The site on this OmpH family outer membrane protein, from Alphaproteobacteria, poses a problem of mixed chemistry. Its helices present leucine, valine and aromatic side chains among arginines, glutamates and glutamines, so a binder has to cover nonpolar surface while accommodating groups that are costly to strip of water. Every structure and outcome here is computed, and none has experimental confirmation.

Target sequence: MMHPCLRALAAAVLVAHAVAAHAQEDEASPPPTIAVPEDFAIGLIDINRIFRLSTALNGVREEVNAREQLYREEITAAEERLRQQQEELSQKRGVLSPQEYAVEEASFRSEVEGLQKRVNERSQELQEIMAQSQQQVQEETVRIVAEIALERNFALVFDASQLVIAAEQINISDEVVERLNERVPHLEIPEAGSTQEVEGEDG

Starting minibinder, 77 residues: MSEETKILIKILKFLIKQTESAIKVLEKDIKRREKIEEENGGGDFENWFNMARNSPAVIMANFILDELKGDLKEAES

Structure prediction before any mutation:
Amino acid sequence: MMHPCLRALAAAVLVAHAVAAHAQEDEASPPPTIAVPEDFAIGLIDINRIFRLSTALNGVREEVNAREQLYREEITAAEERLRQQQEELSQKRGVLSPQEYAVEEASFRSEVEGLQKRVNERSQELQEIMAQSQQQVQEETVRIVAEIALERNFALVFDASQLVIAAEQINISDEVVERLNERVPHLEIPEAGSTQEVEGEDG
Amino acid sequence: MSEETKILIKILKFLIKQTESAIKVLEKDIKRREKIEEENGGGDFENWFNMARNSPAVIMANFILDELKGDLKEAES
């Protein structure tokens, strides 16, 4: 009883989903392709350790933490003011005319909305700073790993988090960190309140 | 008491109950995140900002609740 057009439409939707899912697999920074030597070797990195020991990322984390503390103070003070305004407005309901009360209510509502927007903007700013900084360090890490792989004739480099056991002798993470910290000792972050007026990465 | 007033009272009581339920959900989330913040020593700024988003929502919901309760009192008088 199902119409052939409905079956064809359903099949087209399933194929489009499969193609879109496959096309949207994240390949945003694959390791460089390396020619395989006759006797190839394998390297090992610990990406989490590399990011943890990056002086650039540690500097960014410190700056983000400091900025977060300033935003906490700003937002907490604004919350307290809004709670006081709510209490005051509740007391005015029986005293003000309906028109005067409506003006005060509109002002209070606008201030609540302003705080909600500010909280979202502050959070988004810090998230994007961390994401952009980590992306920059990741891109340089991949370049350094590719250089070491060529120097040592590695055909493959694995992340240690994907392995149960590996010999420490093939682990090049400390060499990667050393080169990373020489090339990217620090990253500049945007000044407070400047980065997210443009809607971040989707712009 | 008119039929229109009886309907208004039912609507107000319903809205009050819905608003109270929404406040309870938001406050439960705030309390959960406060415990996470205490346990982690403040190391997760996303947790704090998620808690901070809910606070103005609770403030507005409490204001709306007070308005609804006032309206109900007037309708019943």

The binder meets the target mainly through its second helix. Each step makes one mutation in the parent sequence, meaning the best design so far.

## Step 1: p.Glu37Gln

Predicted affinity class for p.Glu37Gln: severely compromised. In the parent sequence, Glu37 reaches from the first helix to form a salt bridge with target Arg72. Glutamine has nearly the same shape but no charge, and it only grazes that arginine.

The second helix is affected too. Binder Phe45, Phe49 and Ala52 lose their packing against target Gln127, Ile75 and Val119, respectively, although binder Ser55 gains a hydrogen bond to target Glu79. The charge pair probably helps seat the neighboring nonpolar contacts. Glu37 stays.

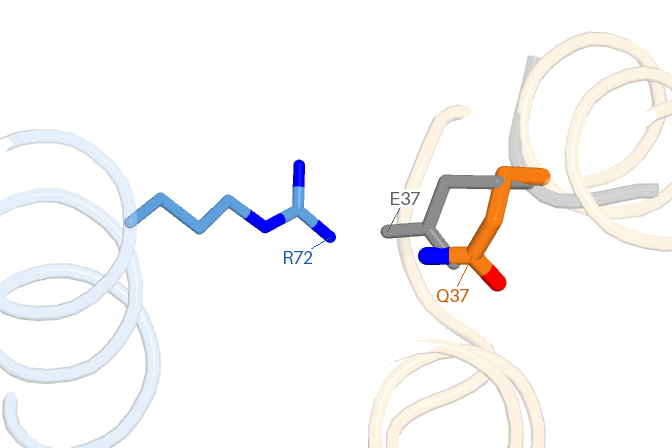
The p.Glu37Gln site beside target Arg72, with the old binder laid onto the new pose, the old side chain in gray, the new one in orange and the target residue in blue. Here and below, any dashes link polar atoms that lie close in one sampled model; the discussion ignores those that don't recur across predictions.

## Step 2: p.Lys17Glu

Modelled affinity after p.Lys17Glu stands about level with that of the parent sequence. Position 17 lies in the binder's first helix, and neither side chain makes lasting contact with the target. The charge reversal seems too remote to matter, and it is not carried forward.

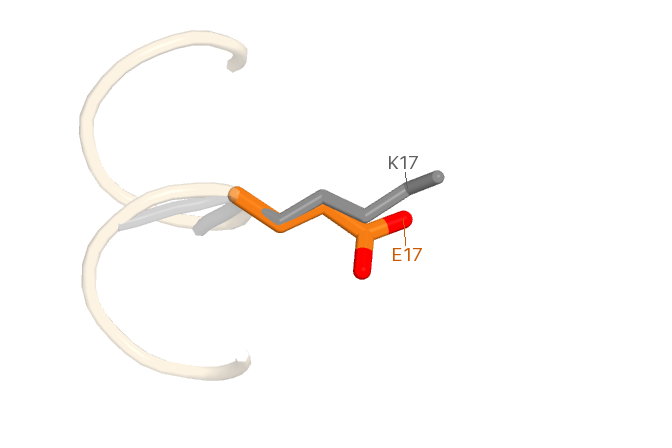
The p.Lys17Glu site, with the old binder laid onto the new pose and no target residue near enough to draw.

## Step 3: p.Asp66Asn

With p.Asp66Asn, the binder is expected to bind about as tightly as before. Asp66, on the second helix, only brushes target Gln86, Ser90 and Arg93. Asparagine keeps the light touch on Gln86 and Ser90 and loses the one on Arg93. Unlike binder Glu37, this carboxylate has no salt bridge to give up, which may be why neutralizing it costs so little. Asp66 remains.

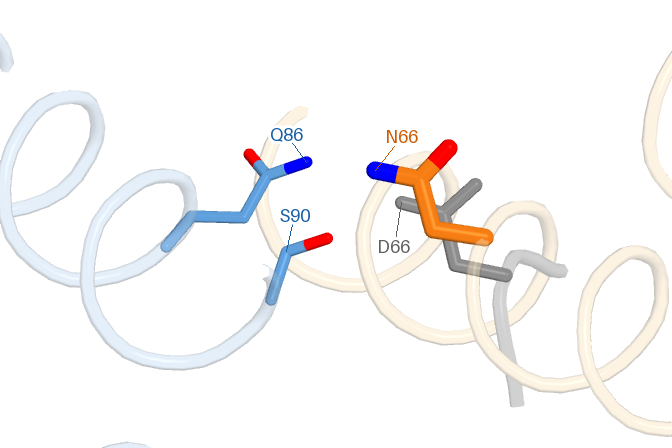
The p.Asp66Asn site with target Gln86 and Ser90.

## Step 4: p.Ser55Arg

The p.Ser55Arg variant is predicted to bind the target better. Ser55, on the binder's second helix, rests against target Glu79 and hydrogen-bonds to target Arg83. Arginine keeps the Glu79 contact, gives up the hydrogen bond and brings its positive charge close to that of Arg83.

These contacts alone do not explain the gain. Attraction to Glu79, or arginine's greater preference for a helix, may outweigh the repulsion. Arg55 enters the parent sequence.

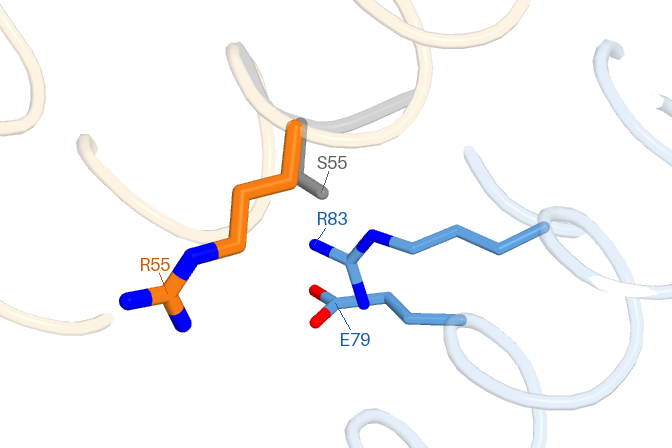
The p.Ser55Arg site with target Glu79 and Arg83.

## Step 5: p.Ile59Lys

Computed affinity class for p.Ile59Lys: heavily compromised. Ile59 sits midway along the binding face of the second helix, against target Leu82, Arg83 and Phe108. Lysine retains only the Arg83 contact. Hydrogen bonds from binder Glu46 to target Gln127 and from binder Arg53 to target Ser123 also disappear.

The likely problem is that a leucine and a phenylalanine make poor surroundings for a charged amine, especially with an arginine alongside. The parent sequence keeps Ile59.

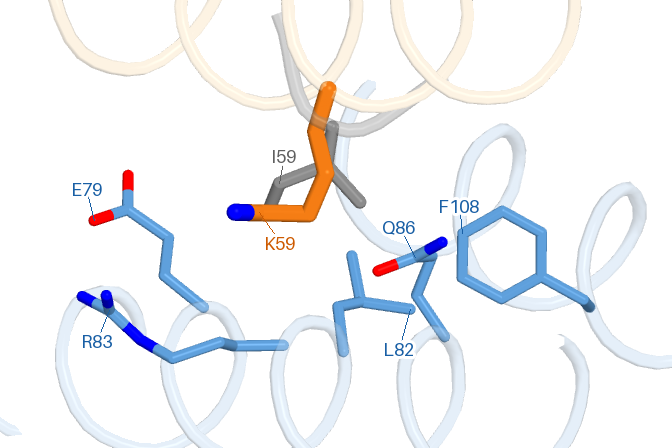
The p.Ile59Lys site with target Glu79, Leu82, Arg83, Gln86 and Phe108.

## Step 6: p.Phe49Tyr

Predicted affinity after p.Phe49Tyr stands far below that of the parent sequence. Phe49, on the binder's second helix, nestles among target Tyr71, Ile75, Arg122, Ser123 and Leu126. Tyrosine packs only against Ser123. Binder Phe45 also loses its packing with target Gln127, while binder Glu46 and Arg53 lose hydrogen bonds to target Gln127 and Asn120, respectively.

The mutation adds just a hydroxyl, which suggests that the pocket lacks either the room or a polar partner for it. Phe49 is retained.

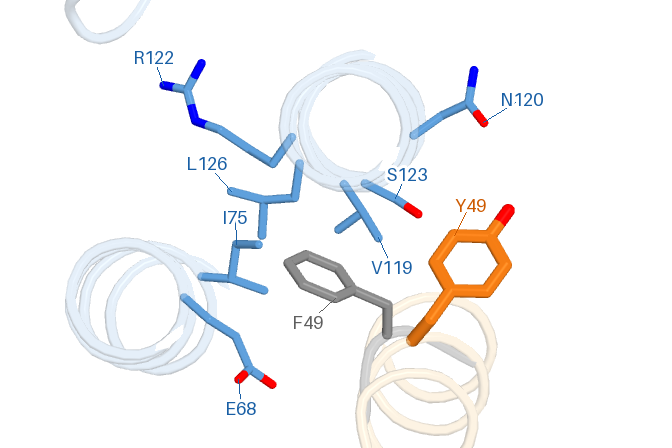
The p.Phe49Tyr site among target residues including Ile75, Arg122, Ser123 and Leu126.

## Step 7: p.Arg55Pro

With p.Arg55Pro, the binder is expected to bind much less tightly. Binder Arg55 lies against target Glu79 and near Arg83, but the variant cannot be placed reliably on the target, so its contacts are unknown.

Proline lacks the backbone amide hydrogen that both serine and arginine can offer a helix, and here it directly precedes binder Pro56. Consecutive prolines plausibly distort the binding helix. Arg55 stays.

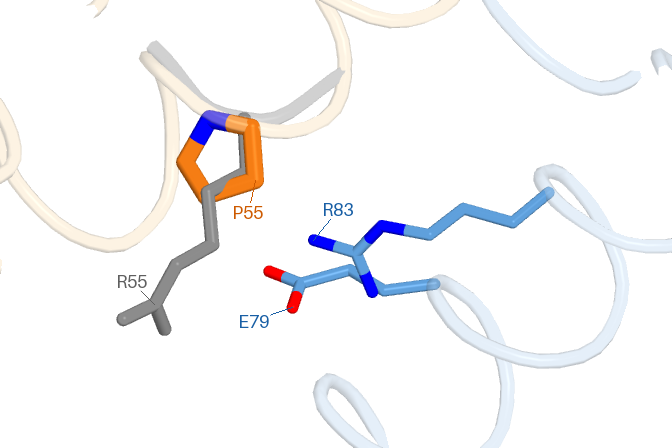
The p.Arg55Pro variant laid onto the earlier design's pose, with target Glu79 and Arg83.

## Step 8: p.Glu76Lys

For the p.Glu76Lys variant, modelled binding is essentially no different. Position 76 is next to the binder's C terminus, and neither glutamate nor lysine engages the target consistently from there. The parent sequence is unchanged.

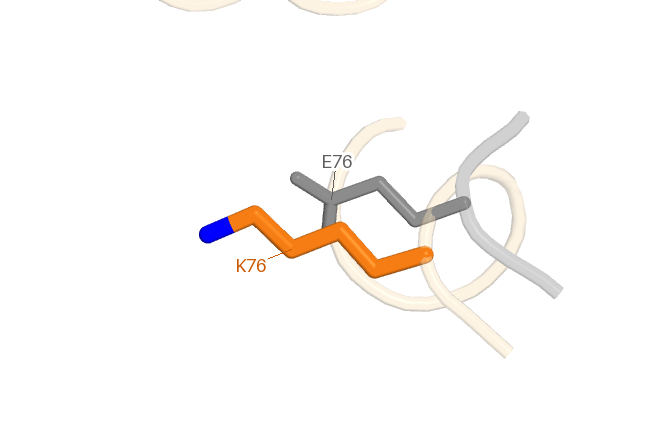
The p.Glu76Lys site, with no target residue close enough to show.

## Step 9: p.Glu67Leu

Predicted affinity class for p.Glu67Leu: essentially unaltered. Glu67, late in the binder's second helix, forms a salt bridge with target Arg93 and both hydrogen-bonds to and leans on target Tyr101. It also sits near the like charge of target Glu105.

Leucine packs against Arg93 and Tyr101 and makes a backbone hydrogen bond with Arg93. Binder Asp66 gains a backbone hydrogen bond with that arginine too, while binder Glu46 loses its hydrogen bond to target Gln127. New packing and relief from repulsion may balance the lost polar bonds. The mutation is not kept.

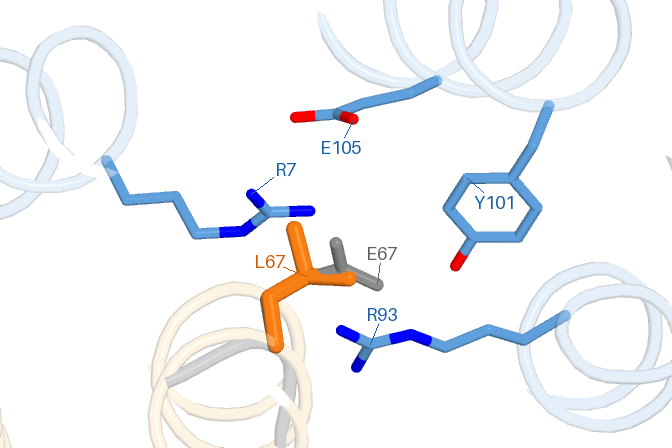
The p.Glu67Leu site, with the old binder laid onto the new pose and target residues including Arg93, Tyr101 and Glu105.

## Step 10: p.Glu67Ile

Computed affinity after p.Glu67Ile stands roughly level with that of the parent sequence. Isoleucine also trades the salt bridge to target Arg93 for packing and a backbone hydrogen bond, but it loses the contacts with target Tyr101 as well.

Taken together, the two substitutions suggest that glutamate's polar bonds bring little net advantage here, perhaps because target Glu105 is so close. Glu67 remains.

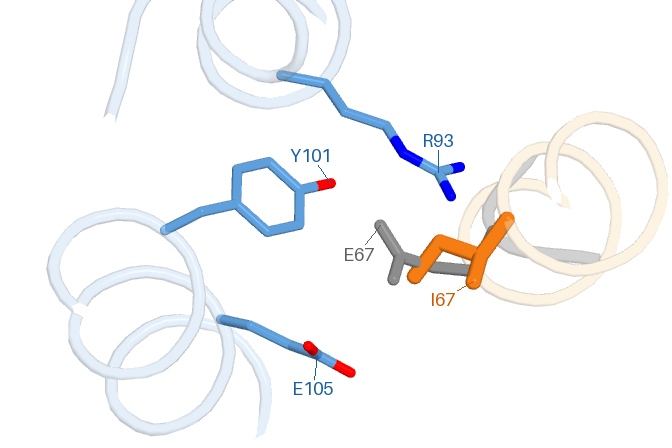
The p.Glu67Ile site with target Arg93, Tyr101 and Glu105.

## Step 11: p.Pro56Val

With p.Pro56Val, the binder is expected to bind more tightly. Both residues sit against target Leu115 and Gln116. About a turn along the second helix, binder Ile59 gains packing with target Glu79 and loses it with target Phe108.

Since position 56 keeps the same partners, the benefit may come from the backbone. Valine supplies an amide hydrogen and removes proline's ring constraint while remaining compact and nonpolar. Val56 joins Arg55 in the parent sequence.

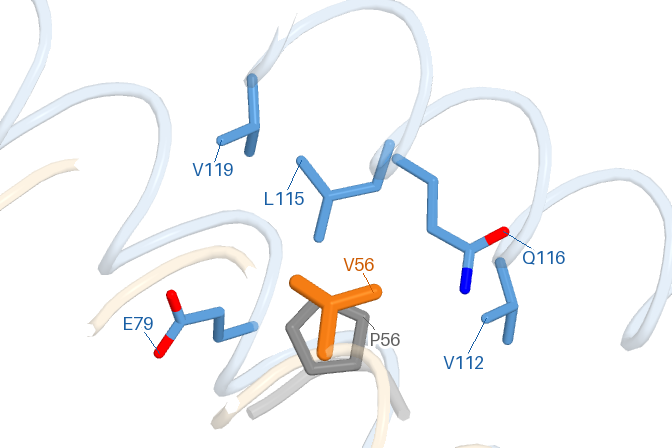
The p.Pro56Val site with target Glu79, Val112, Leu115, Gln116 and Val119.

## Step 12: p.Glu46Asn

The p.Glu46Asn variant is predicted to bind much as the parent sequence does. Glu46, early in the binder's second helix, now packs against target Gln127, and the shorter, neutral asparagine hydrogen-bonds to that same residue. One modest contact appears to replace another, with no evident need for a charge. Glu46 stays.

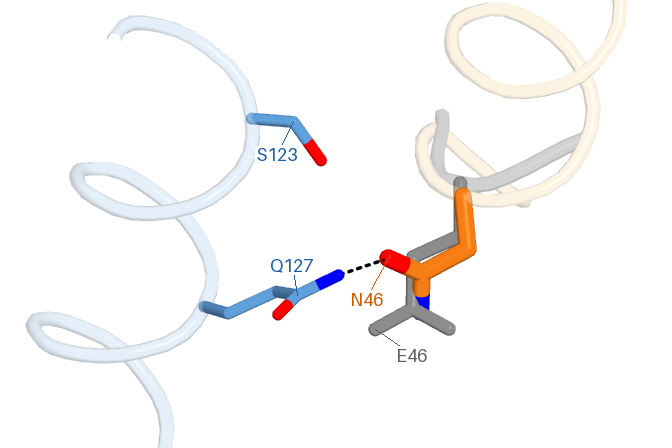
The p.Glu46Asn site with target Ser123 and Gln127, the old binder laid onto the new pose.

## Step 13: p.Glu76Lys

Modelled affinity class for p.Glu76Lys, this time in the presence of Val56: effectively unaltered. As in step 8, neither side chain holds a contact with the target from this end of the binder. Glu76 is retained.

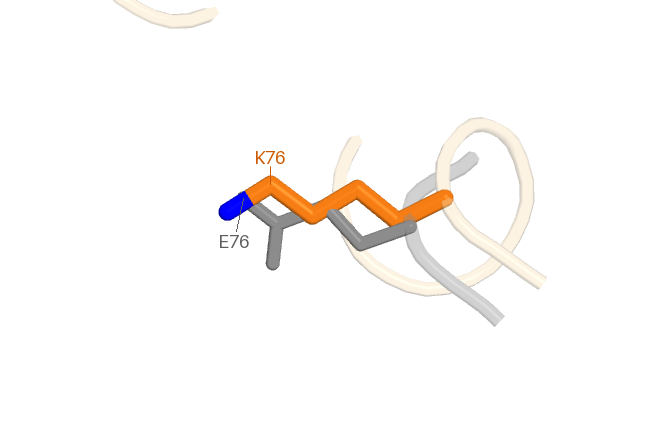
The p.Glu76Lys site, with no target residue within drawing range.

## Step 14: p.Arg53Trp

Predicted affinity after p.Arg53Trp stands about even with that of the parent sequence. Arg53, on the binder's second helix, hydrogen-bonds to target Asn120 and Ser123. Tryptophan instead lies against target Gln116 and Val119, with a backbone hydrogen bond to Gln116. Binder Val56 and Met60 also pick up packing with target Glu79 and Phe108, respectively.

The added packing seems only to repay the lost hydrogen bonds, and Arg53 remains.

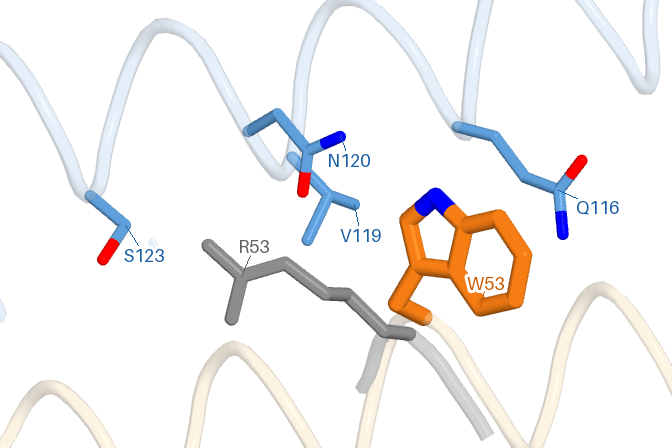
The p.Arg53Trp site with target Gln116, Val119, Asn120 and Ser123.

## Step 15: p.Val58Ala

With p.Val58Ala, the binder is expected to bind roughly as tightly. Although position 58 adjoins Ile59 on the second helix, neither valine nor alanine makes a persistent target contact. Successive helical residues point about 100 degrees apart, which probably explains how a tolerant position can lie beside a sensitive one. Val58 stays.

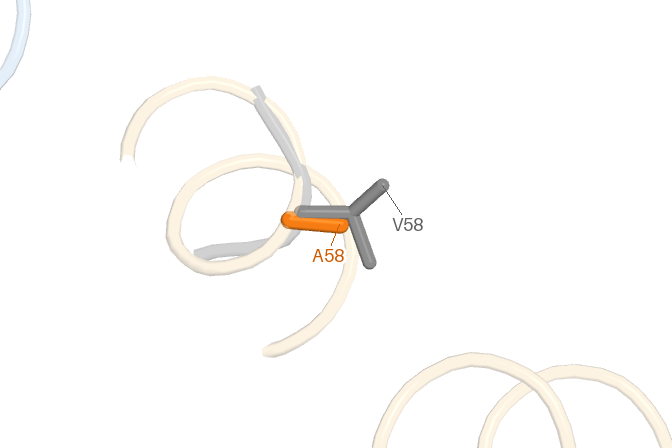
The p.Val58Ala site, with no target residue near enough to appear.

## What the predictions favor

The best design carries p.Ser55Arg and p.Pro56Val. It is predicted to bind far better than the starting design, and its interface is modelled with confidence.

Final sequence: MSEETKILIKILKFLIKQTESAIKVLEKDIKRREKIEEENGGGDFENWFNMARNRVAVIMANFILDELKGDLKEAES

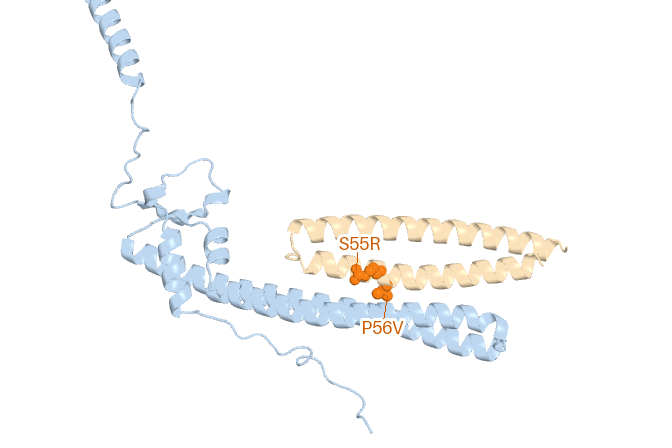
The whole final complex, with the target in pale blue, the binder in pale orange and the side chains that differ from the start as orange spheres.

The predictions favor a helix that lays a nonpolar stripe along the target. Binder position 49 suits phenylalanine, in the pocket around target Tyr71, Ile75 and Leu126, and position 59 suits a hydrophobic residue such as isoleucine, against target Leu82. At binder position 56, valine is preferred to proline beside target Leu115 and Gln116. Binder Phe45, Trp48, Met60 and Phe63 extend the stripe, although no step tests them.

Among charged binder residues, the predictions favor Glu37 opposite target Arg72, and Arg55, which forms a salt bridge with target Glu79 in the final model. Binder positions 46, 53, 66 and 67 touch the target but accept the alternatives tried, and the mutations away from the interface, at 17, 58 and 76, make little difference.

The changes to avoid, on these predictions, are neutralizing binder position 37, adding a hydroxyl to the ring at 49, placing a positive charge at 59 and putting proline at 55 or 56 in the binding helix.